Client: The target is a 2OG-Fe(II) oxygenase from Pseudomonadota, possibly a single domain of it: MPRADGGAPLSLDAERLAQADDDLLNLVVMNLFRPGTINLQKYFADSGAYPYWHCELHPSPEDQGESLHRVVLWTIYLNDKFREGETEFLYQRRKIVPKTGSLLIAPTAFTHTHRGNMPKGGDKYIATSWVLFRRRAAAG

The starting binder is this nanobody, numbered sequentially along the chain: QVQLQESGGGLVQAGGSLRLSCAASGNFSVSNGMGWYRQAPGKEREFVAAIEPGGITHYADSVKGRFTISRDNAKNTVYLQMNSLKPEDTAVYYCASAHGQYWGQGTQVTVSS

Predicted structure:
Amino acid sequence: MPRADGGAPLSLDAERLAQADDDLLNLVVMNLFRPGTINLQKYFADSGAYPYWHCELHPSPEDQGESLHRVVLWTIYLNDKFREGETEFLYQRRKIVPKTGSLLIAPTAFTHTHRGNMPKGGDKYIATSWVLFRRRAAAG
Amino acid sequence: QVQLQESGGGLVQAGGSLRLSCAASGNFSVSNGMGWYRQAPGKEREFVAAIEPGGITHYADSVKGRFTISRDNAKNTVYLQMNSLKPEDTAVYYCASAHGQYWGQGTQVTVSS
């Protein structure tokens, strides 16, 4: 029901929110974000690791600011016939034990600093990538 | 086939400097990410430094501020500049590809007191 007297904008807010759901979906999915290239990675038993604490969102000198657009990290563990090989989060004090087919989703910022522990007794396989912001020049 | 060849090791006095090189050959580019590791006698291999595909670098706390990893993509070579060396830096130094698929044979660094 329209309000003729300019009172509280509750019904206007509801109509704007309903329209904003469609606009937000377009903005968030189609116009704001892009998928990264999916990387398939093998970590050799008893030697392969990502042993240093890092995050995905950082300035990199060689990528023209690409890594500053990383929003979400995701990893699918493709096998689990090994010991250890956890994805370890520093500030969460968690070790994510790989299980075949499980999906890890994490923010890319320094708050989710992590490392990849060495798999023991078996090779570790993952599929991993990001969701990124579209670059302003590419989106404009 | 991929080969990684370290060079530049040797004997140096404490406080001195060395520069290690790791030349990659075969169907592999150092732009895919590289790392340096070291192993002292009787100890486990430990992480020293890494450089990611985008060029960001990482260091173990024990070497931060003293060691610098760099690479020359055109020469397919990664470097470790080691300054202010300490006897505790004595080890065999290995270069490796990012996920541990390829490893060099190692080069000995000995730092005398």

Consultant: The structures are all computed, so every effect on binding is a prediction rather than a measurement.

Client: Would G54Q, in the binder's CDR2, make it bind any differently from the starting design?

Consultant: Yes, it is predicted to bind more weakly. The binder's G54 makes a backbone-to-backbone hydrogen bond with the target's E62. With glutamine there, the complex cannot be modelled reliably, so the new contacts are unknown. The loop may need a backbone shape that glycine adopts easily. The starting design remains the current lead.

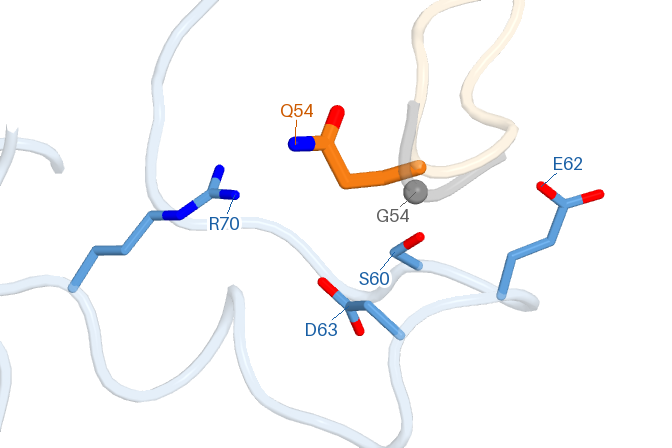
G54Q near the target's S60, E62, D63 and R70, with the old side chain in gray, the new one in orange and target residues in blue. Throughout, dashed lines are the polar contacts of just the one model drawn; a bond that most other predictions lack is treated as absent in the text.

Client: Imagine a candidate that differs from the current lead only by Q101N. How does its affinity compare?

Consultant: Its predicted affinity is higher. In CDR3, the binder's Q101 rests against the target's F44. Asparagine keeps that contact and adds hydrogen bonds to the target's backbone at K42 and F44. Being one carbon shorter probably puts its amide at the right distance from that backbone. Q101N is carried forward.

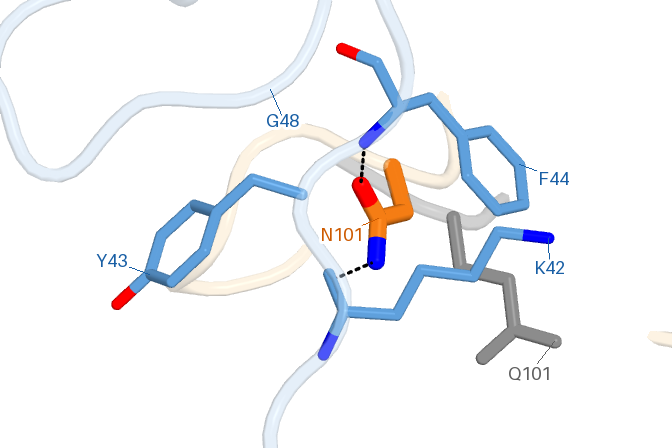
Q101N with the target's K42, Y43, F44 and G48.

Client: Does H58Y in the binder give the target a stronger partner than the current lead?

Consultant: Yes, a much stronger one, by prediction. This CDR2 histidine lies against the target's Y52 and H54, and tyrosine touches the same pair. Elsewhere, the binder's E52 gains contact with the target's Y50, while the binder's H99 loses it. The larger ring plausibly covers this aromatic patch better, though the contacts alone do not explain so large a gain. The current lead is now Q101N+H58Y.

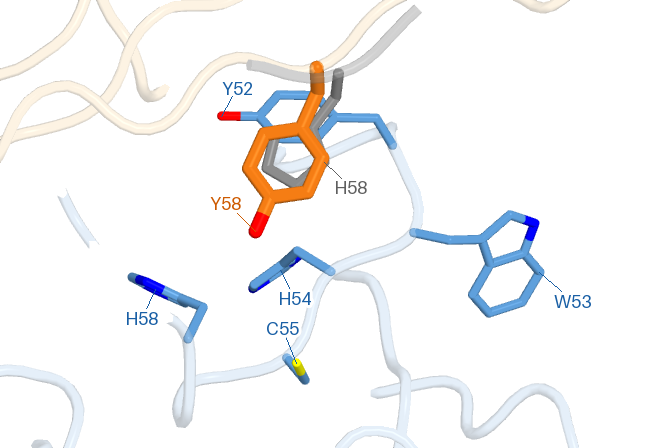
The binder's H58Y with the target's Y52, W53, H54, C55 and H58.

Client: Is the G55L candidate a better binder than the current lead?

Consultant: No, it is predicted to be a poorer one. The binder's G55, in CDR2, only grazes the target's P61 and E62, and leucine presses against both. The target's S60 gains a hydrogen bond from the binder's G54 backbone and a contact with its I56, but the backbone bond between G54 and the target's E62 disappears. The loop seems to shift, and the added contacts apparently do not repay that loss. Glycine stays.

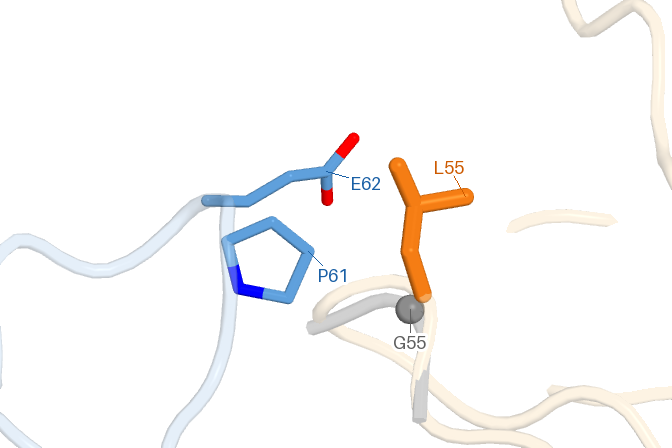
G55L beside the target's P61 and E62.

Client: If we make G55V, do we lose affinity?

Consultant: Yes, predicted affinity falls sharply. Like leucine, valine sits against the target's P61 and E62, and the binder's G54 again trades its backbone bond with E62 for one with the target's S60. Valine branches right next to the backbone, which may make it even harder to fit into a turn suited to glycine. The current lead is unchanged.

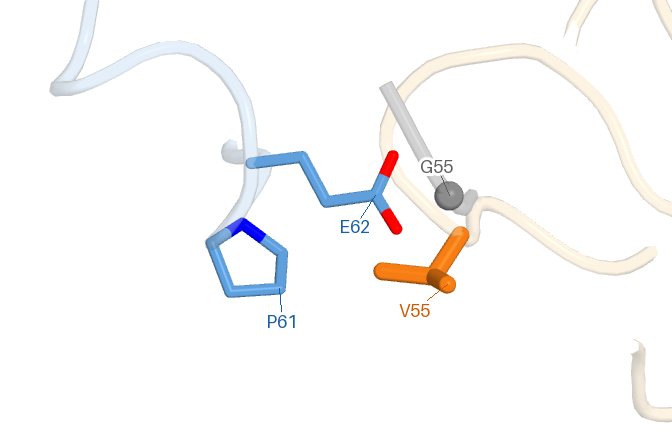
G55V beside the target's P61 and E62.

Client: Describe what Y58S does to predicted affinity.

Consultant: It drops a long way. The binder's Y58 spans the target's Y52 and H54, whereas serine reaches only Y52. The binder's E52 also loses its packing against the target's Y50. Serine still offers a hydroxyl, but without the ring it probably leaves much of the patch uncovered. We keep tyrosine.

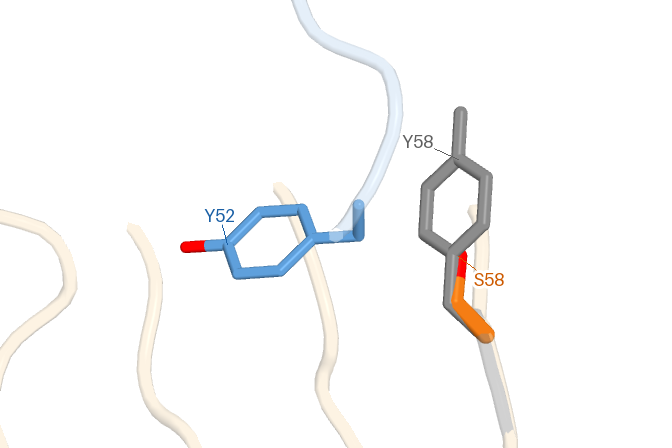
Y58S at the target's Y52, with the old binder laid onto the new pose.

Client: Would Y58N leave the nanobody binding any differently from the current lead?

Consultant: Yes, it is expected to bind far more weakly. Asparagine keeps the contact with the target's Y52 but misses H54. The binder's framework residue F47 picks up the target's P51, while the binder's E52 and Y102 lose their packing on the target's Y50 and F44, respectively. A small, flat amide appears to be no substitute for an aromatic ring, so tyrosine remains.

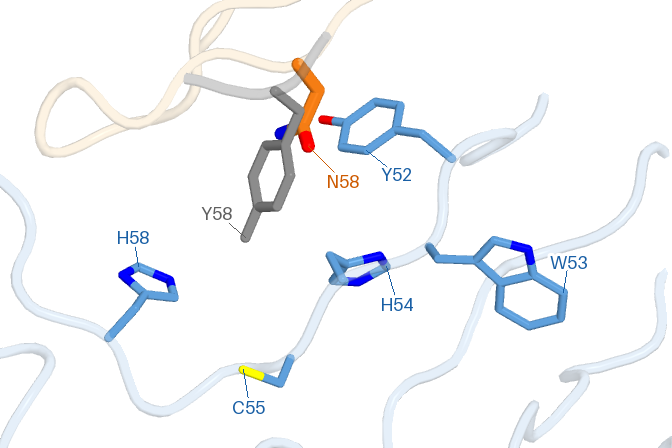
Y58N with the target's Y52, W53, H54, C55 and H58.

Client: Suppose the only change is G100R. How does the affinity compare?

Consultant: Predicted affinity is roughly unchanged. The backbone of the binder's G100, in CDR3, hydrogen bonds to the target's S47. Arginine preserves that, adds a bond to the S47 backbone and leans on the target's A49 and P51. There is evidently room for a side chain, but the cost of holding a long, charged one in place may cancel what it adds. The change is not adopted.

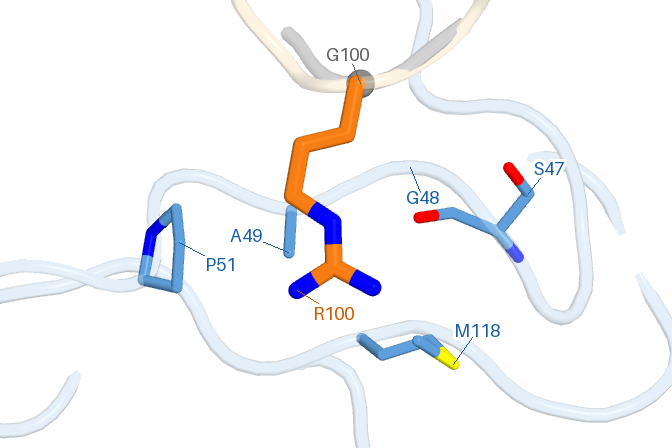
G100R with the target's S47, G48, A49, P51 and M118.

Client: Does A98D make a stronger partner for the target?

Consultant: No, the prediction is an equivalent one. The binder's A98, in CDR3, just brushes the target's A49, and aspartate makes no lasting contact with the target. The position seems too peripheral for a negative charge to matter much. Alanine stays.

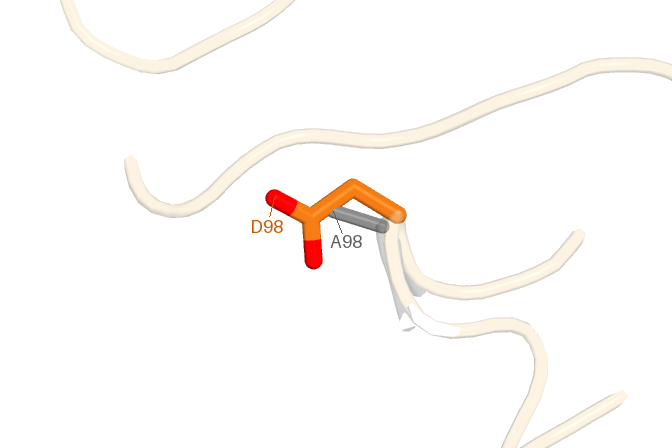
A98D, with no target residue close enough to be drawn.

Client: Is the Y58V candidate a better binder than the current lead?

Consultant: No, it is modelled as a far poorer one. Valine touches the target's Y52 but not H54, and the binder's E52 again stops packing against the target's Y50. Since this hydrophobic residue loses those contacts just as serine and asparagine do, the site probably needs the reach and broad face of a ring. The current lead keeps Y58.

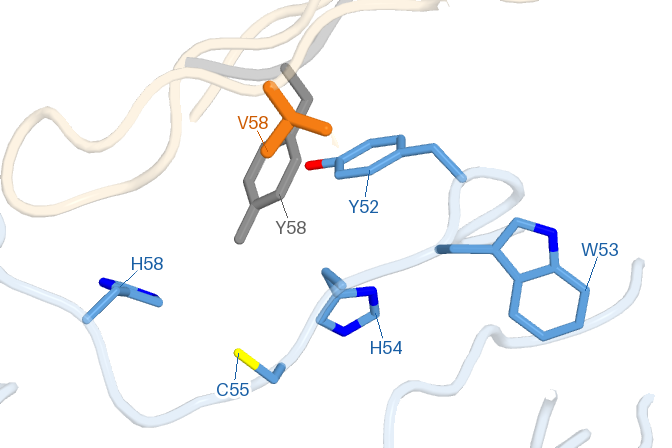
Y58V with the target's Y52, W53, H54, C55 and H58.

Client: Do we lose affinity by making Y102F?

Consultant: No, predicted affinity is kept. The binder's Y102, in CDR3, lies against the target's F44, and phenylalanine does the same. That suggests the ring supplies the contact and the hydroxyl adds little. With nothing gained, the current lead stands.

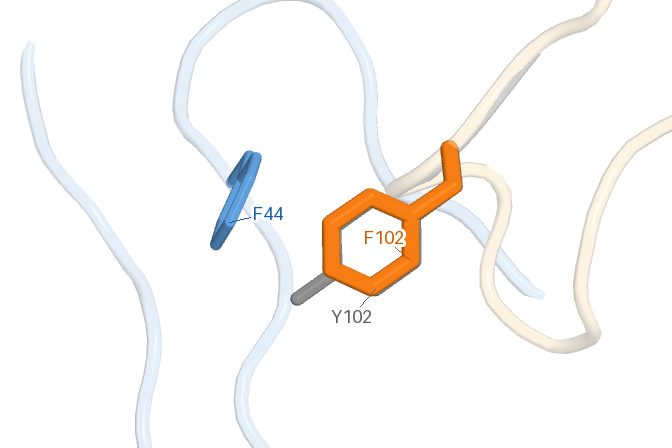
Y102F next to the target's F44.

Client: How does predicted affinity respond to G54I?

Consultant: It falls steeply. The binder's backbone bond to the target's E62 is gone. Isoleucine instead sits against the target's H58 and S60, with its backbone hydrogen bonded to S60, and the binder's H99 gains a hydrogen bond to the target's Y43. These apparently fail to compensate. Together with G54Q, this suggests that the turn has trouble accommodating a sizeable side chain. G54 is retained.

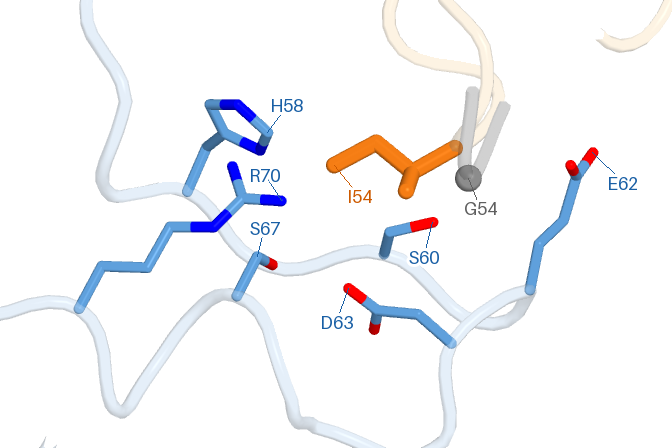
G54I with the target's H58, S60, E62, D63, S67 and R70.

Client: Would H99M alter how the nanobody binds compared with the current lead?

Consultant: No, predicted binding is essentially the same. In CDR3, the binder's H99 rests on the target's Q41 and Y43 and shares a backbone-to-backbone hydrogen bond with the target's A49. Methionine preserves all of this, although the binder's E52 loses its packing against the target's Y50. Filling the space seems to matter more here than histidine's particular chemistry. Histidine stays.

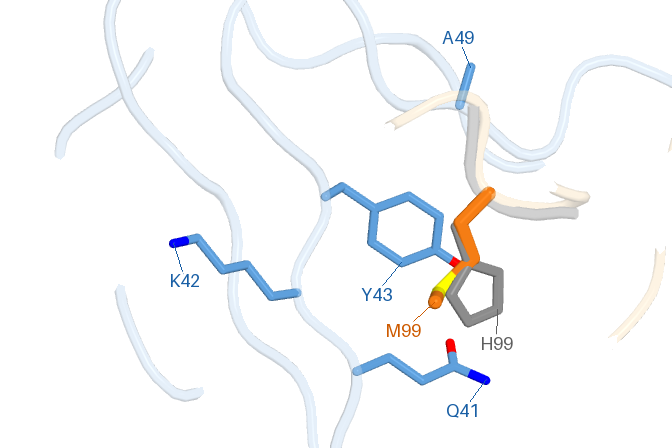
H99M with the target's Q41, K42, Y43 and A49.

Client: Picture the current lead with only Y58G changed. How does its affinity compare?

Consultant: Its predicted affinity is much lower. Glycine removes the whole side chain that covers the target's Y52 and H54. No dependable bound arrangement emerges, so I cannot say which other contacts survive, but the result fits the idea that this ring anchors the interface. Y58 is kept.

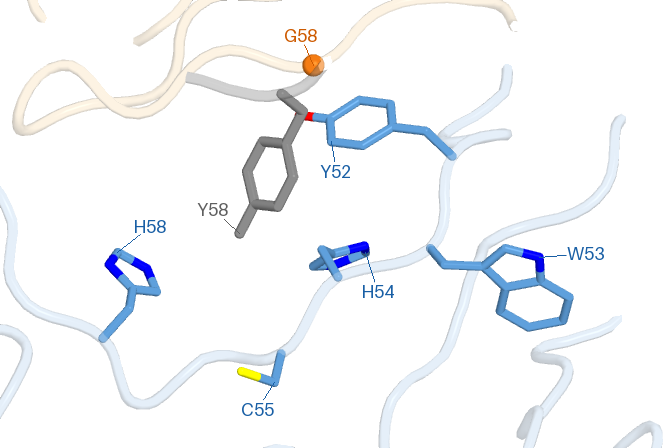
Y58G with the target's Y52, W53, H54, C55 and H58.

Client: Does P53S give the target a stronger partner?

Consultant: No, it is predicted to be about equal. The binder's P53, in CDR2, makes only glancing contact with the target's S60, and serine has no consistent contact at all. Proline's rigidity appears dispensable, even right beside the sensitive G54. The current lead is unchanged.

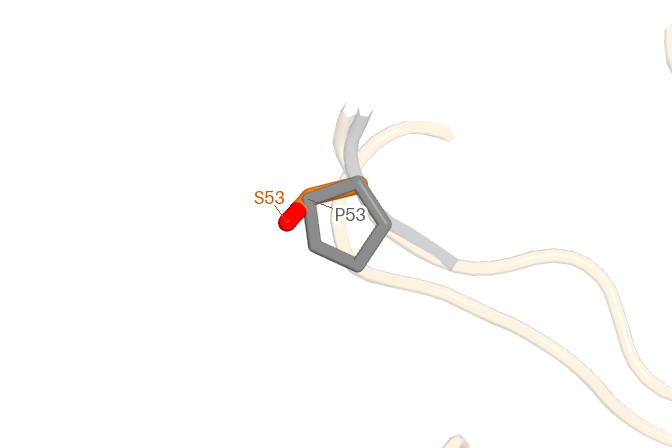
P53S, with no target residue near enough to be shown.

Client: Is the G100T candidate a better binder than the current lead?

Consultant: Yes, it is predicted to be the better binder. Threonine keeps glycine's backbone bond to the target's S47, adds hydrogen bonds to the target's backbone at S47 and A49, and nestles against its P51. The binder's H99 also regains contact with the target's Y50. Unlike arginine, threonine bonds to the A49 backbone, and its compact side chain probably costs less to hold still. G100T is carried forward.

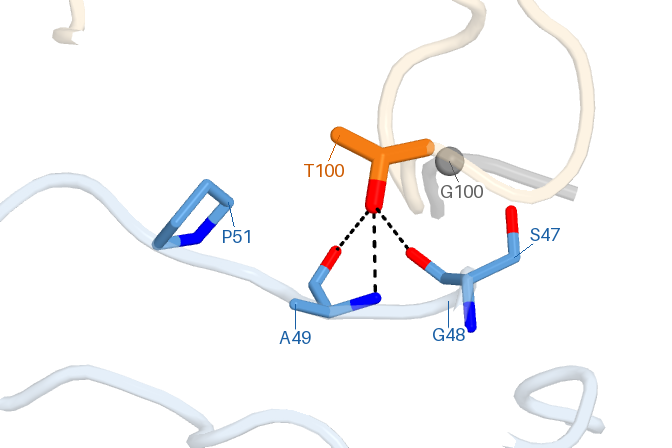
G100T with the target's S47, G48, A49 and P51.

Client: Which design comes out best overall?

Consultant: The one carrying H58Y+G100T+Q101N. It is predicted to bind far better than the starting design, and its interface is modelled with confidence. Its sequence is: QVQLQESGGGLVQAGGSLRLSCAASGNFSVSNGMGWYRQAPGKEREFVAAIEPGGITYYADSVKGRFTISRDNAKNTVYLQMNSLKPEDTAVYYCASAHTNYWGQGTQVTVSS

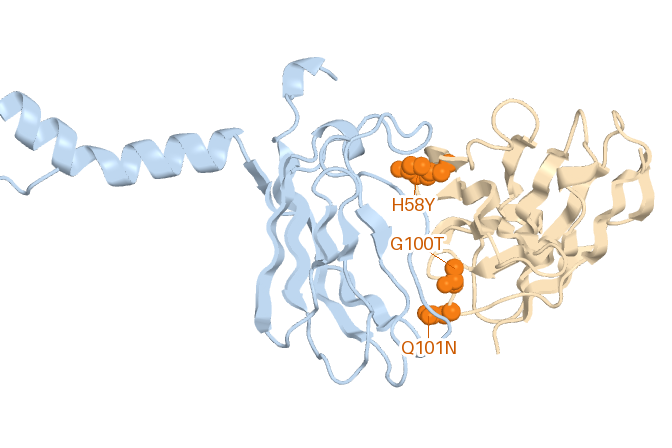
The whole final complex, with the target in pale blue, the binder in pale orange and the side chains that differ from the start as orange spheres.

Client: What does this target want from a binder?

Consultant: The predictions favor a large aromatic side chain at binder position 58, with tyrosine the best of those tried. In the final model it covers the target's Y52 and H54 and hydrogen bonds to the backbone of its C55. In CDR3 they favor short polar side chains that reach the target's exposed backbone: T100 for S47 and A49, and N101 for K42 and F44.

They also favor glycine at binder positions 54 and 55, preserving the backbone bond to the target's E62, which forms a salt bridge with the binder's R71 as well. The binder's Y37, F47, A50, E52 and I56 complete the interface around the target's Y50, P51, Y52 and H58, but like R71 they are untested.

There is more freedom elsewhere in the binder: 99 accepts histidine or methionine, 102 accepts tyrosine or phenylalanine, and 53 and 98 each tolerate the one change tried. The predictions argue against small residues at 58 and bulk at 54 or 55, where extra contacts can come with the loss of the backbone bond to the target's E62.